Scientist: The target is an HK97 gp10 family phage protein from Paenibacillaceae: MPKDFTNLGDLTKYLSRQITESLNDNVAKAAVKTMQEEIEDEVYDAYSPKVYERKYYQDGLIDEDNIETKMIDAKTLEIQNVRSDGDKNVAYIVETGEGYTYDVPKELTDGRPFTQETKRRLKEEGIAKQAMKDGLHQRGMDARN

The starting design is an 87-residue minibinder: SEQERKLRRYAELGEEHFRVRREYDRRRAEVGDDDDPEVRRLRRRIRELSGEMSELLAELGLYPTWDGVQVRLVDSAGNVLELNVEN

Structure prediction before any mutation:
């Protein structure tokens, strides 16, 4: 939204809010999408199926409602998969390979570290940076590197 | 003053940028084609406006950066994995 700016301080506050909004919107959406892709690639697609409850952990991990985002402060976005089933921390079991209540193939006990891979892609593939730039551009800012 | 004039100009450009951005979004959704002549024209206008606005910020001594912006991922074991969003 356009603003009337009576001094540099007003404009500076406006610019700071645009940065925070781009992080909480554009970057957050990109991070959630990246985590969903990593869950699909690392957990769902790479999994060698056996006769057991593949559906048990596949349900819910990819749901947006289980990938929480929140602003810790004006410049820090936090992301966590919180998929649980009653007292079972499903995200923990899948990611670490620990805590299965039944026999599973060895591959599952090595874990599927989808959070670390999400972080790697957000940084190394430039996804977080590009999402921030796109969000700022949509808000009238060509930010400098 | 000259500073006040530049602040008003920035607000004027920002209003036009917002208007053109909404038109771009609407047209892009309608045609679904990045090569559509009107979509290309609007994208070019957005770039021009953003450039003028960035120049005004520089003339005002303001250089928008996102230094210190971070994403934290908390894995399922409770480890905090941090990355800086580079500008």

Where does it sit?

Colleague: Its two helices cover target F5, L8, L11 and L15. A following loop meets target M132, L136 and M141, and the first strand pairs with the target strand around L77 and I79. The second strand rests on the target helix carrying K119. All structures and binding effects here are computed, not measured.

Scientist: With that design as the baseline, would the binder bind better or worse after L7E?

Colleague: Neither, predicted binding is similar. In the first helix, leucine touches target F5, N7 and L11, while glutamate finds no lasting partner. Those leucine contacts seem dispensable.

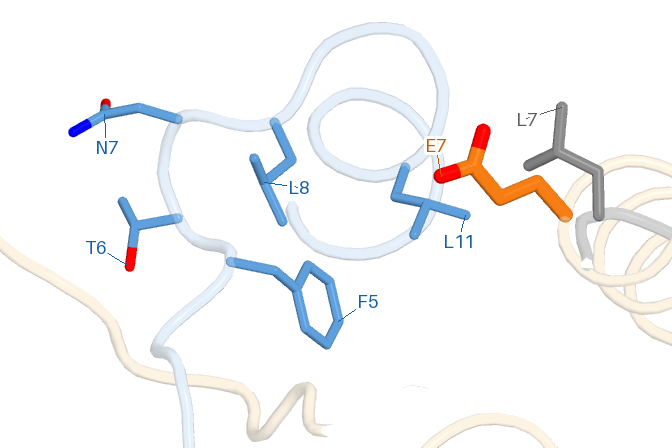
L7E beside target F5, N7 and L11, with the old side chain gray, the new one orange and target residues blue. Each close-up shows one of several predicted models, with close polar atoms joined by dashes; the discussion ignores those that don't recur across predictions.

Scientist: In the model, does L7V/L83F tighten or loosen the complex?

Colleague: Neither, it holds about as well. Valine keeps the leucine's partners and adds target T6, while phenylalanine on the second strand adds target A128. Binder L57, Y63 and P64 each lose some contact, perhaps offsetting this.

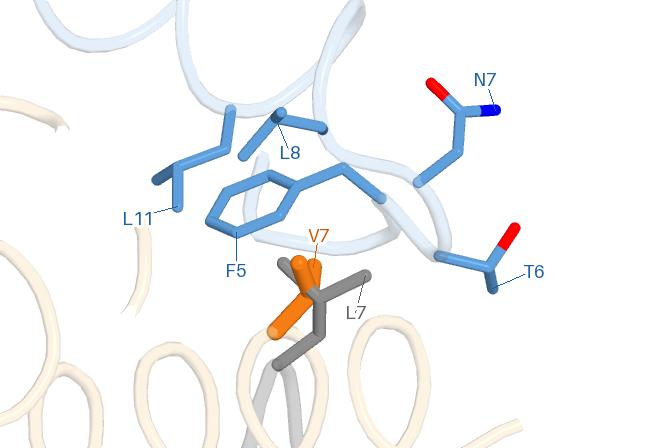
L7V near target F5, T6, N7 and L11.

Scientist: Does the L83A variant lose affinity?

Colleague: No, predicted affinity is preserved. Leucine lies against target K119, L122 and K123, whereas alanine only grazes the lysines. That suggests the leucine contributes little.

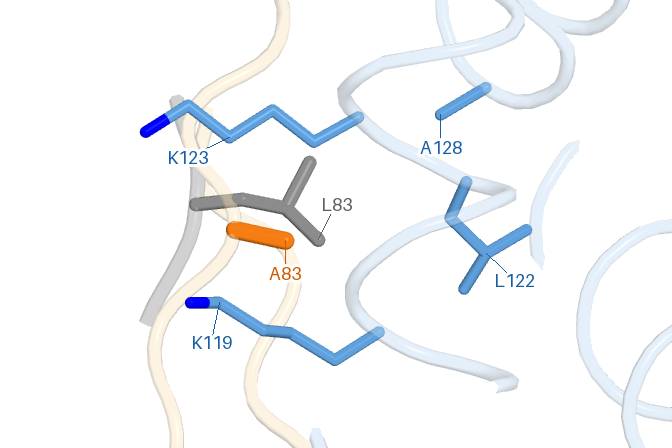
L83A facing target K119, L122 and K123.

Scientist: Would binding be better or worse after R21K/L62Y/L81F?

Colleague: It is expected to be similar. The loop tyrosine keeps target L11 and L15, adds L8 and hydrogen-bonds to T12. Binder F81 meets the same residues as leucine does, and K21 gives up a marginal contact. Meanwhile, binder S76 loses hydrogen bonds to target A91 and E95.

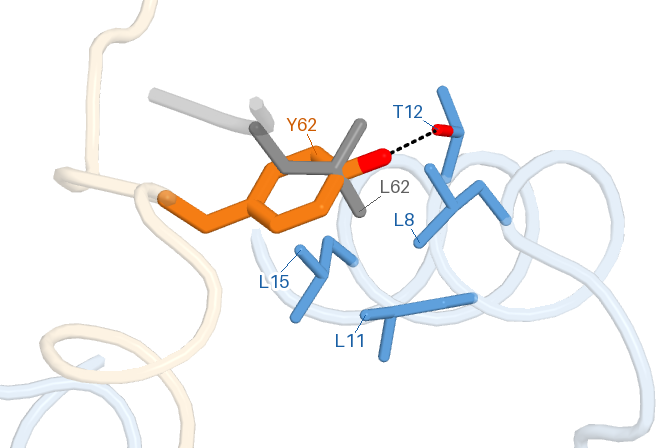
L62Y among target L8, L11, T12 and L15.

Scientist: Does L7I tighten or loosen the modelled complex?

Colleague: Neither. Isoleucine trades target L11 for T6 and L8, retaining F5 and N7. Binder position 7 evidently accepts quite different side chains.

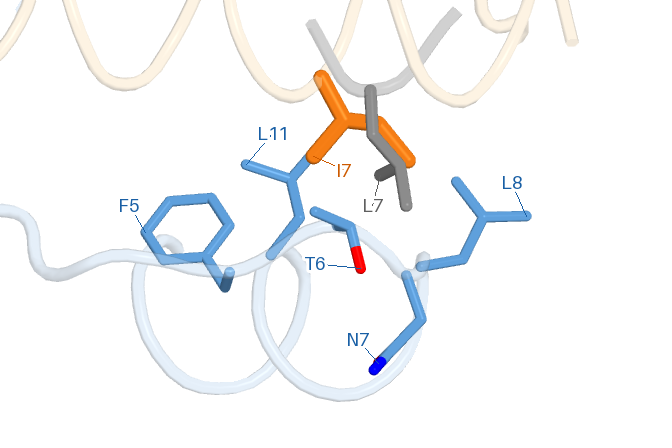
L7I with target F5, T6, N7, L8 and L11.

Scientist: Does Y10F/R21M/V69T cost affinity?

Colleague: Yes, the predicted loss is large, and the binder can't be placed reliably. The changes remove a hydroxyl beside target F5 and L11, remove a peripheral charge, and put a polar group where binder V69 meets target L23 and M132. Burying that group could be costly, but no change is isolated.

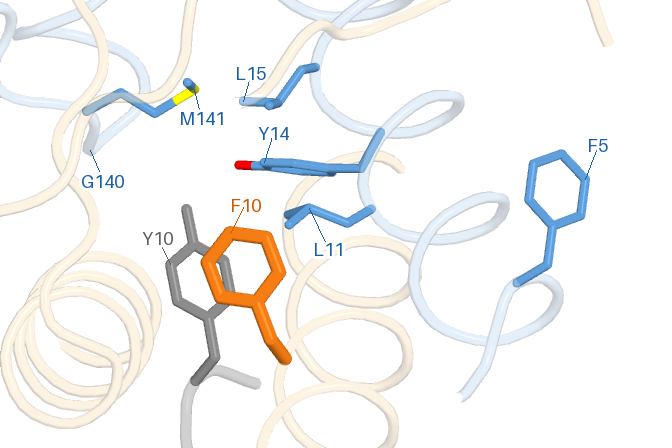
Y10F near target F5, L11 and Y14.

Scientist: Would it bind better or worse with E15M/Q70D/N87D?

Colleague: Worse, by the prediction, and in a different pose. Binder Q70 pairs its backbone with target K75 and L77; aspartate instead forms a salt bridge to K75. Binder M15 reaches target D10 and K13, and the binder's terminal D87 has no stable partner. The new contacts may not repay the lost strand pairing.

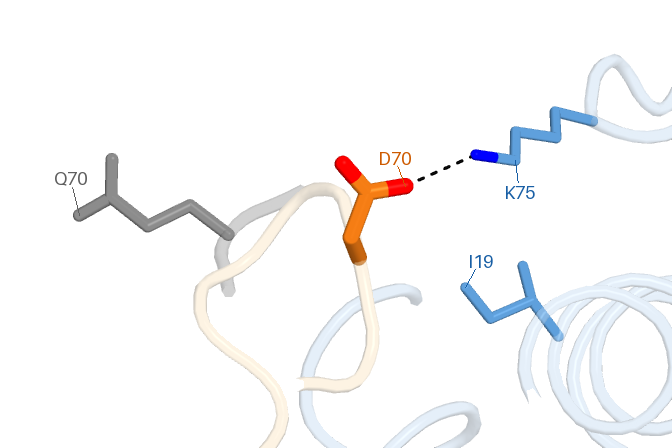
Q70D near target I19 and K75, with the old binder laid onto the new pose.

Scientist: Is the modelled complex tighter or looser with S50T/L57E/V71G?

Colleague: Far looser, with no trustworthy arrangement. In the binder's second helix, S50 is marginal, but L57 sits against target L11 and L15, an unlikely home for a charge. Glycine may also destabilize the binder's first strand. Their shares can't be separated.

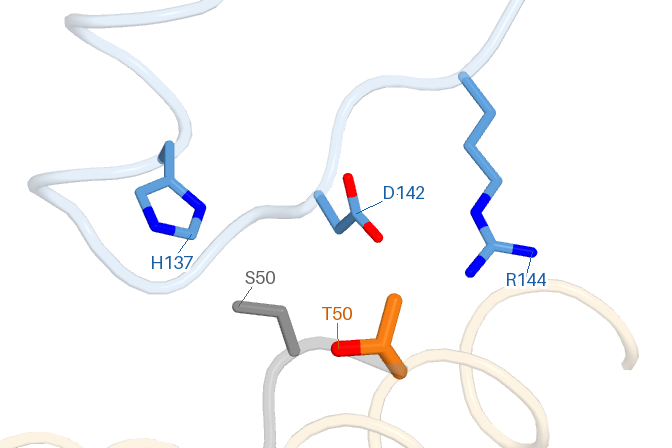
S50T beside target H137, D142 and R144.

Scientist: Does L83F alone lose affinity?

Colleague: No, it gains predicted affinity and becomes the baseline. The ring keeps target K119, L122 and K123 and extends to A128, plausibly filling space leucine leaves open. Since L7V/L83F shows no gain, valine apparently cancels the benefit.

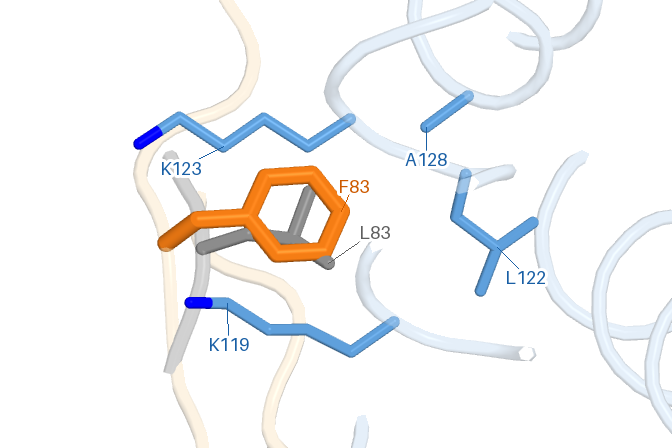
L83F against target K119, L122, K123 and A128.

Scientist: From there, would the binder bind better or worse after P64Y?

Colleague: Far worse in the model. The loop proline rests on target M141, and tyrosine leaves no dependable pose to inspect. Proline's rigidity may shape the loop, or tyrosine may be too large.

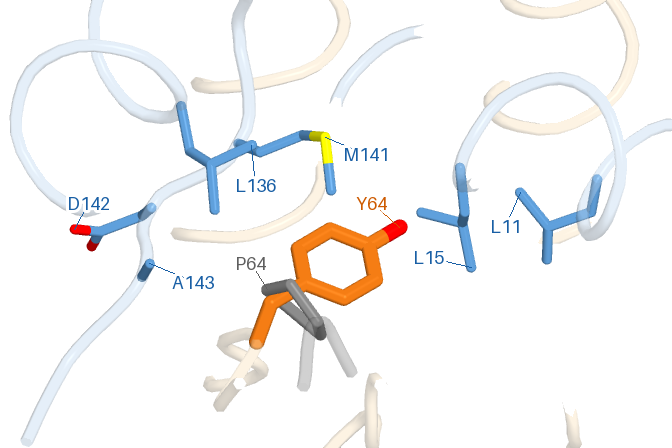
P64Y near target L11, L15 and M141.

Scientist: Does W66N/V71A/S76N tighten or loosen the modelled complex?

Colleague: Neither, it is about level. Binder N66 only brushes target M132, L136 and A143, which tryptophan covers, and binder A71 stays marginal. In the loop between the binder's strands, N76 moves the hydrogen bonding from target A91, Y92 and E95 to Q80 and N81. Gains and losses may balance.

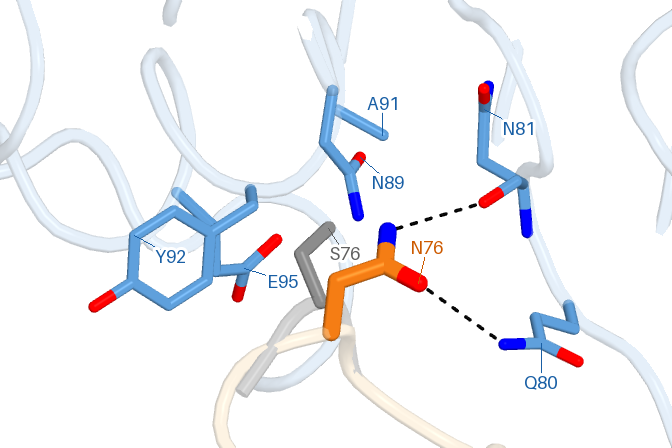
S76N with target Q80, N81, Y92 and E95.

Scientist: Does the Q3K/R21Q/Q70E variant lose affinity?

Colleague: Yes, predicted affinity falls sharply, and the pose is uncertain. In the baseline, binder Q3 touches target L8, binder R21 hydrogen-bonds to the backbone of target Q138, and binder Q70 pairs with the target strand. Both variants with an acid at position 70 fare poorly, though both carry other changes.

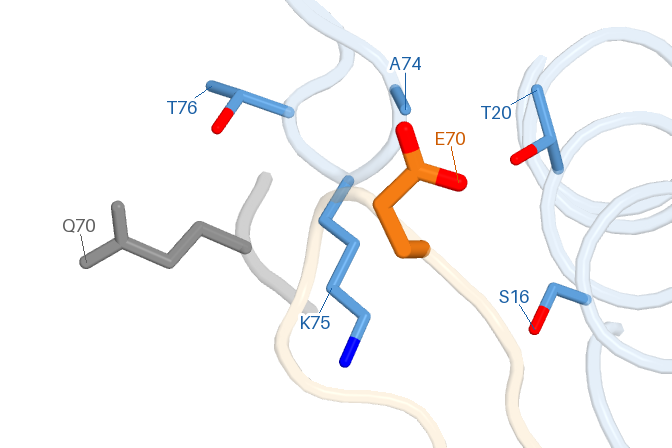
Q70E near target K75 and T76, with the variant laid onto the earlier design's pose.

Scientist: Would it bind better or worse after R47G/L62Q/W66F?

Colleague: Better, the model predicts, and all three enter the baseline. Glutamine swaps packing against target L11 for a hydrogen bond to T12. Phenylalanine keeps tryptophan's partners and adds target K129 and N145, while binder P64 gains a backbone bond to target R144. The loop may fit the target's tail more closely. Glycine, in the second helix, largely lets go of target H137.

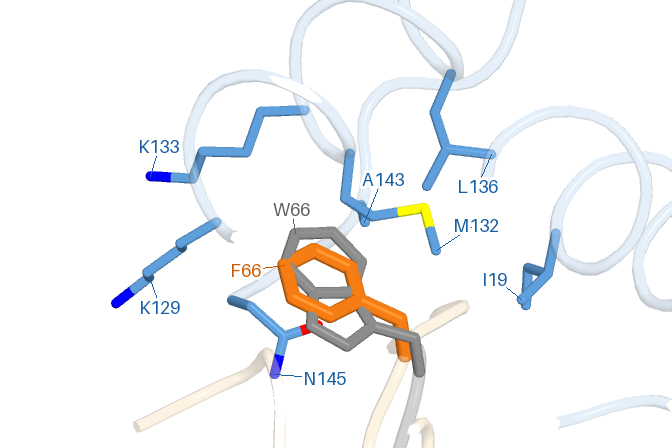
W66F among target K129, M132, L136, A143 and N145.

Scientist: Does Y10L/I46V tighten or loosen the modelled complex?

Colleague: It loosens it greatly. Leucine in the first helix still meets target F5 and L11 but loses Y14, and binder position 46 has no regular target contact either way. Losing the ring or disturbing the binder's own packing might matter, but the contacts don't explain so large a drop.

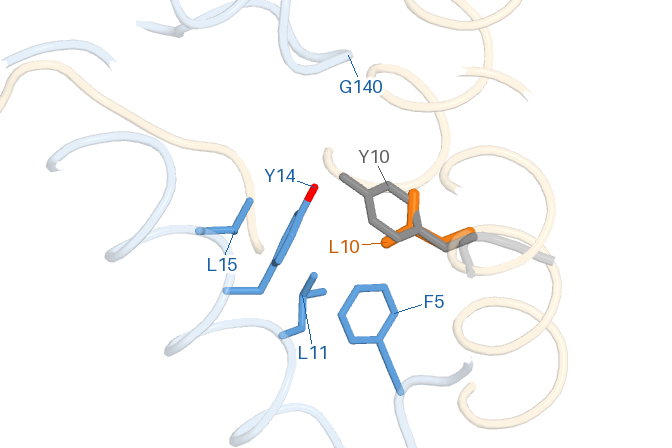
Y10L beside target F5, L11 and Y14.

Scientist: Is affinity lost with F18L/R72I/V74T?

Colleague: No, it is predicted to hold. Isoleucine gives up the salt bridge to target E78, threonine adds a hydrogen bond to it, and binder position 18 remains marginal. Both strand positions keep their backbone pairing, which probably matters more than the bridge.

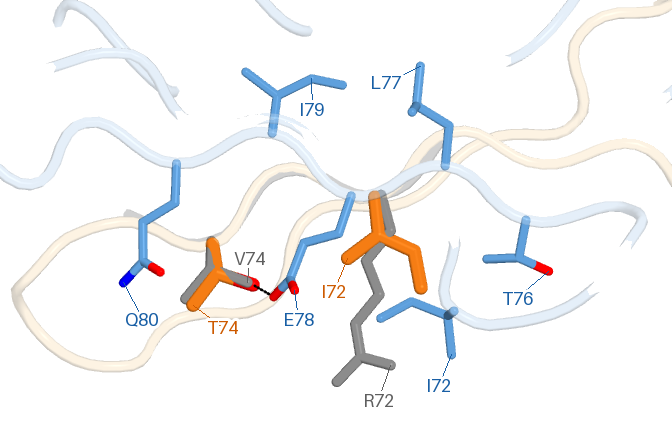
R72I/V74T along target L77, E78, I79 and Q80.

Scientist: Would T65I bind better or worse?

Colleague: Much worse, according to the prediction. The loop threonine hardly meets the target, while isoleucine presses against target L15 and I19 and makes a backbone hydrogen bond to K75. Binder H17 and R21 lose contacts around target Q138 and R139, so the added bulk may shift the binder out of place.

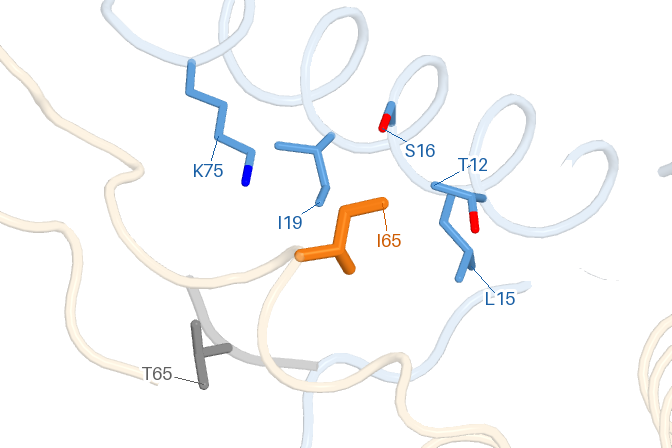
T65I near target L15, I19 and K75, with the old binder laid onto the new pose.

Scientist: In the model, does H17F/G47R tighten or loosen the complex?

Colleague: It tightens it, giving a new baseline. In the first helix, phenylalanine keeps histidine's contact with target G140, and target R139 now meets binder F18 instead. Binder R21 no longer sits close to that arginine, possibly easing repulsion. The restored R47 has no consistent target contact but may stabilize its helix better than glycine. Either change could be responsible.

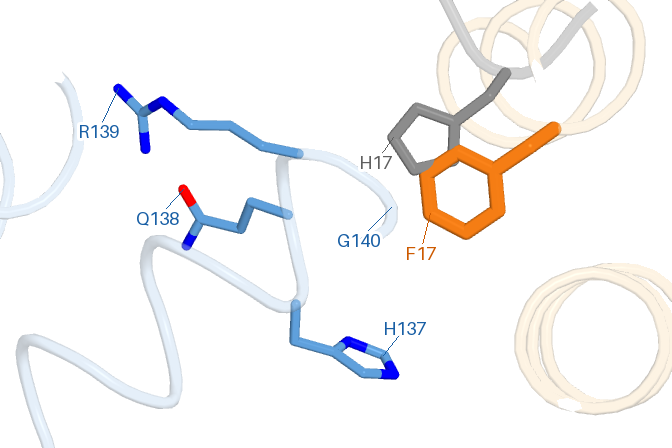
H17F beside target Q138, R139 and G140.

Scientist: Does the D67E/S76D variant lose affinity?

Colleague: Yes, predicted affinity drops. The loop glutamate keeps the backbone bond to target K75 but loses the hydrogen bond to N145. Aspartate exchanges serine's bonds to target A91, Y92 and E95 for bonding to Q80. Extra negative charge near target E95 may also hurt.

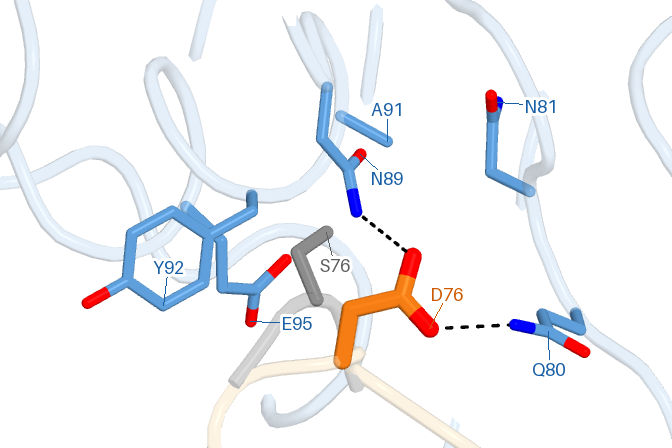
S76D with target Q80, N89, Y92 and E95.

Scientist: Would binding be better or worse after F66W?

Colleague: Worse in the prediction. Tryptophan keeps target M132, K133 and L136 but loses K129, A143 and N145, and binder S50 and S54 lose their hydrogen bonds to target D142. This lone reversal supports phenylalanine here, probably because the smaller ring accommodates the target's tail.

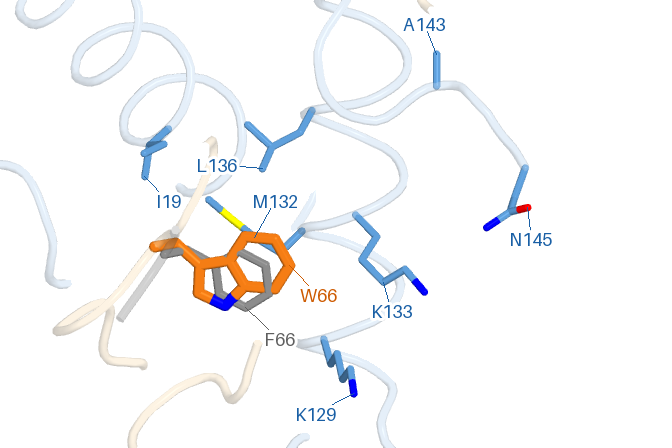
F66W among target M132, K133, L136, A143 and N145.

Scientist: Which design comes out best overall?

Colleague: The one carrying H17F/L62Q/W66F/L83F, with a confidently modelled interface and far better predicted binding than the start: SEQERKLRRYAELGEEFFRVRREYDRRRAEVGDDDDPEVRRLRRRIRELSGEMSELLAELGQYPTFDGVQVRLVDSAGNVLEFNVEN

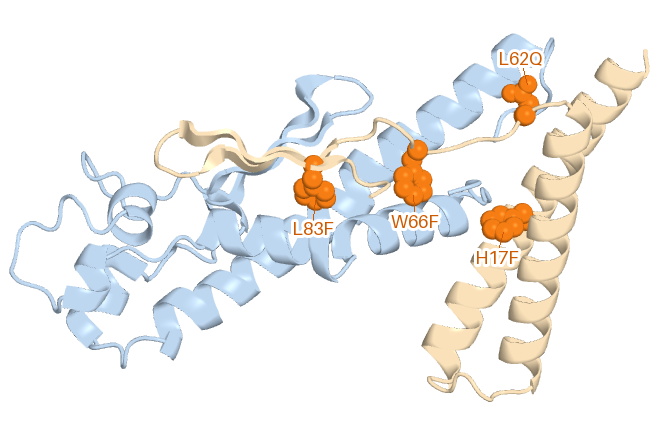
The final complex, with the target pale blue, the binder pale orange and side chains that differ from the start as orange spheres.

Scientist: So what does this target want from a binder?

Colleague: The predictions favor backbone pairing from binder positions 70, 72 and 74, flanked by hydrophobic packing. Binder Y10 and L57 cover the patch of target F5, L11 and L15, while binder P64 and V69 seat the loop. The clearest preferences are phenylalanine at 83, reaching target A128, and phenylalanine over tryptophan at 66, beside target M132 and L136. A polar Q62 and an aromatic F17 in the binder accompany gains, though neither is isolated. Binder position 7 and the side chains at 72 and 74 allow some variety.

The predictions argue against tyrosine at binder position 64 and isoleucine at 65. More tentatively, since these changes come in groups, they disfavor replacing binder Y10, threonine at 69, glycine in the pairing strand, and acids at 57, 70 or 76. Extra contacts seem to help only when the rest of the interface stays seated.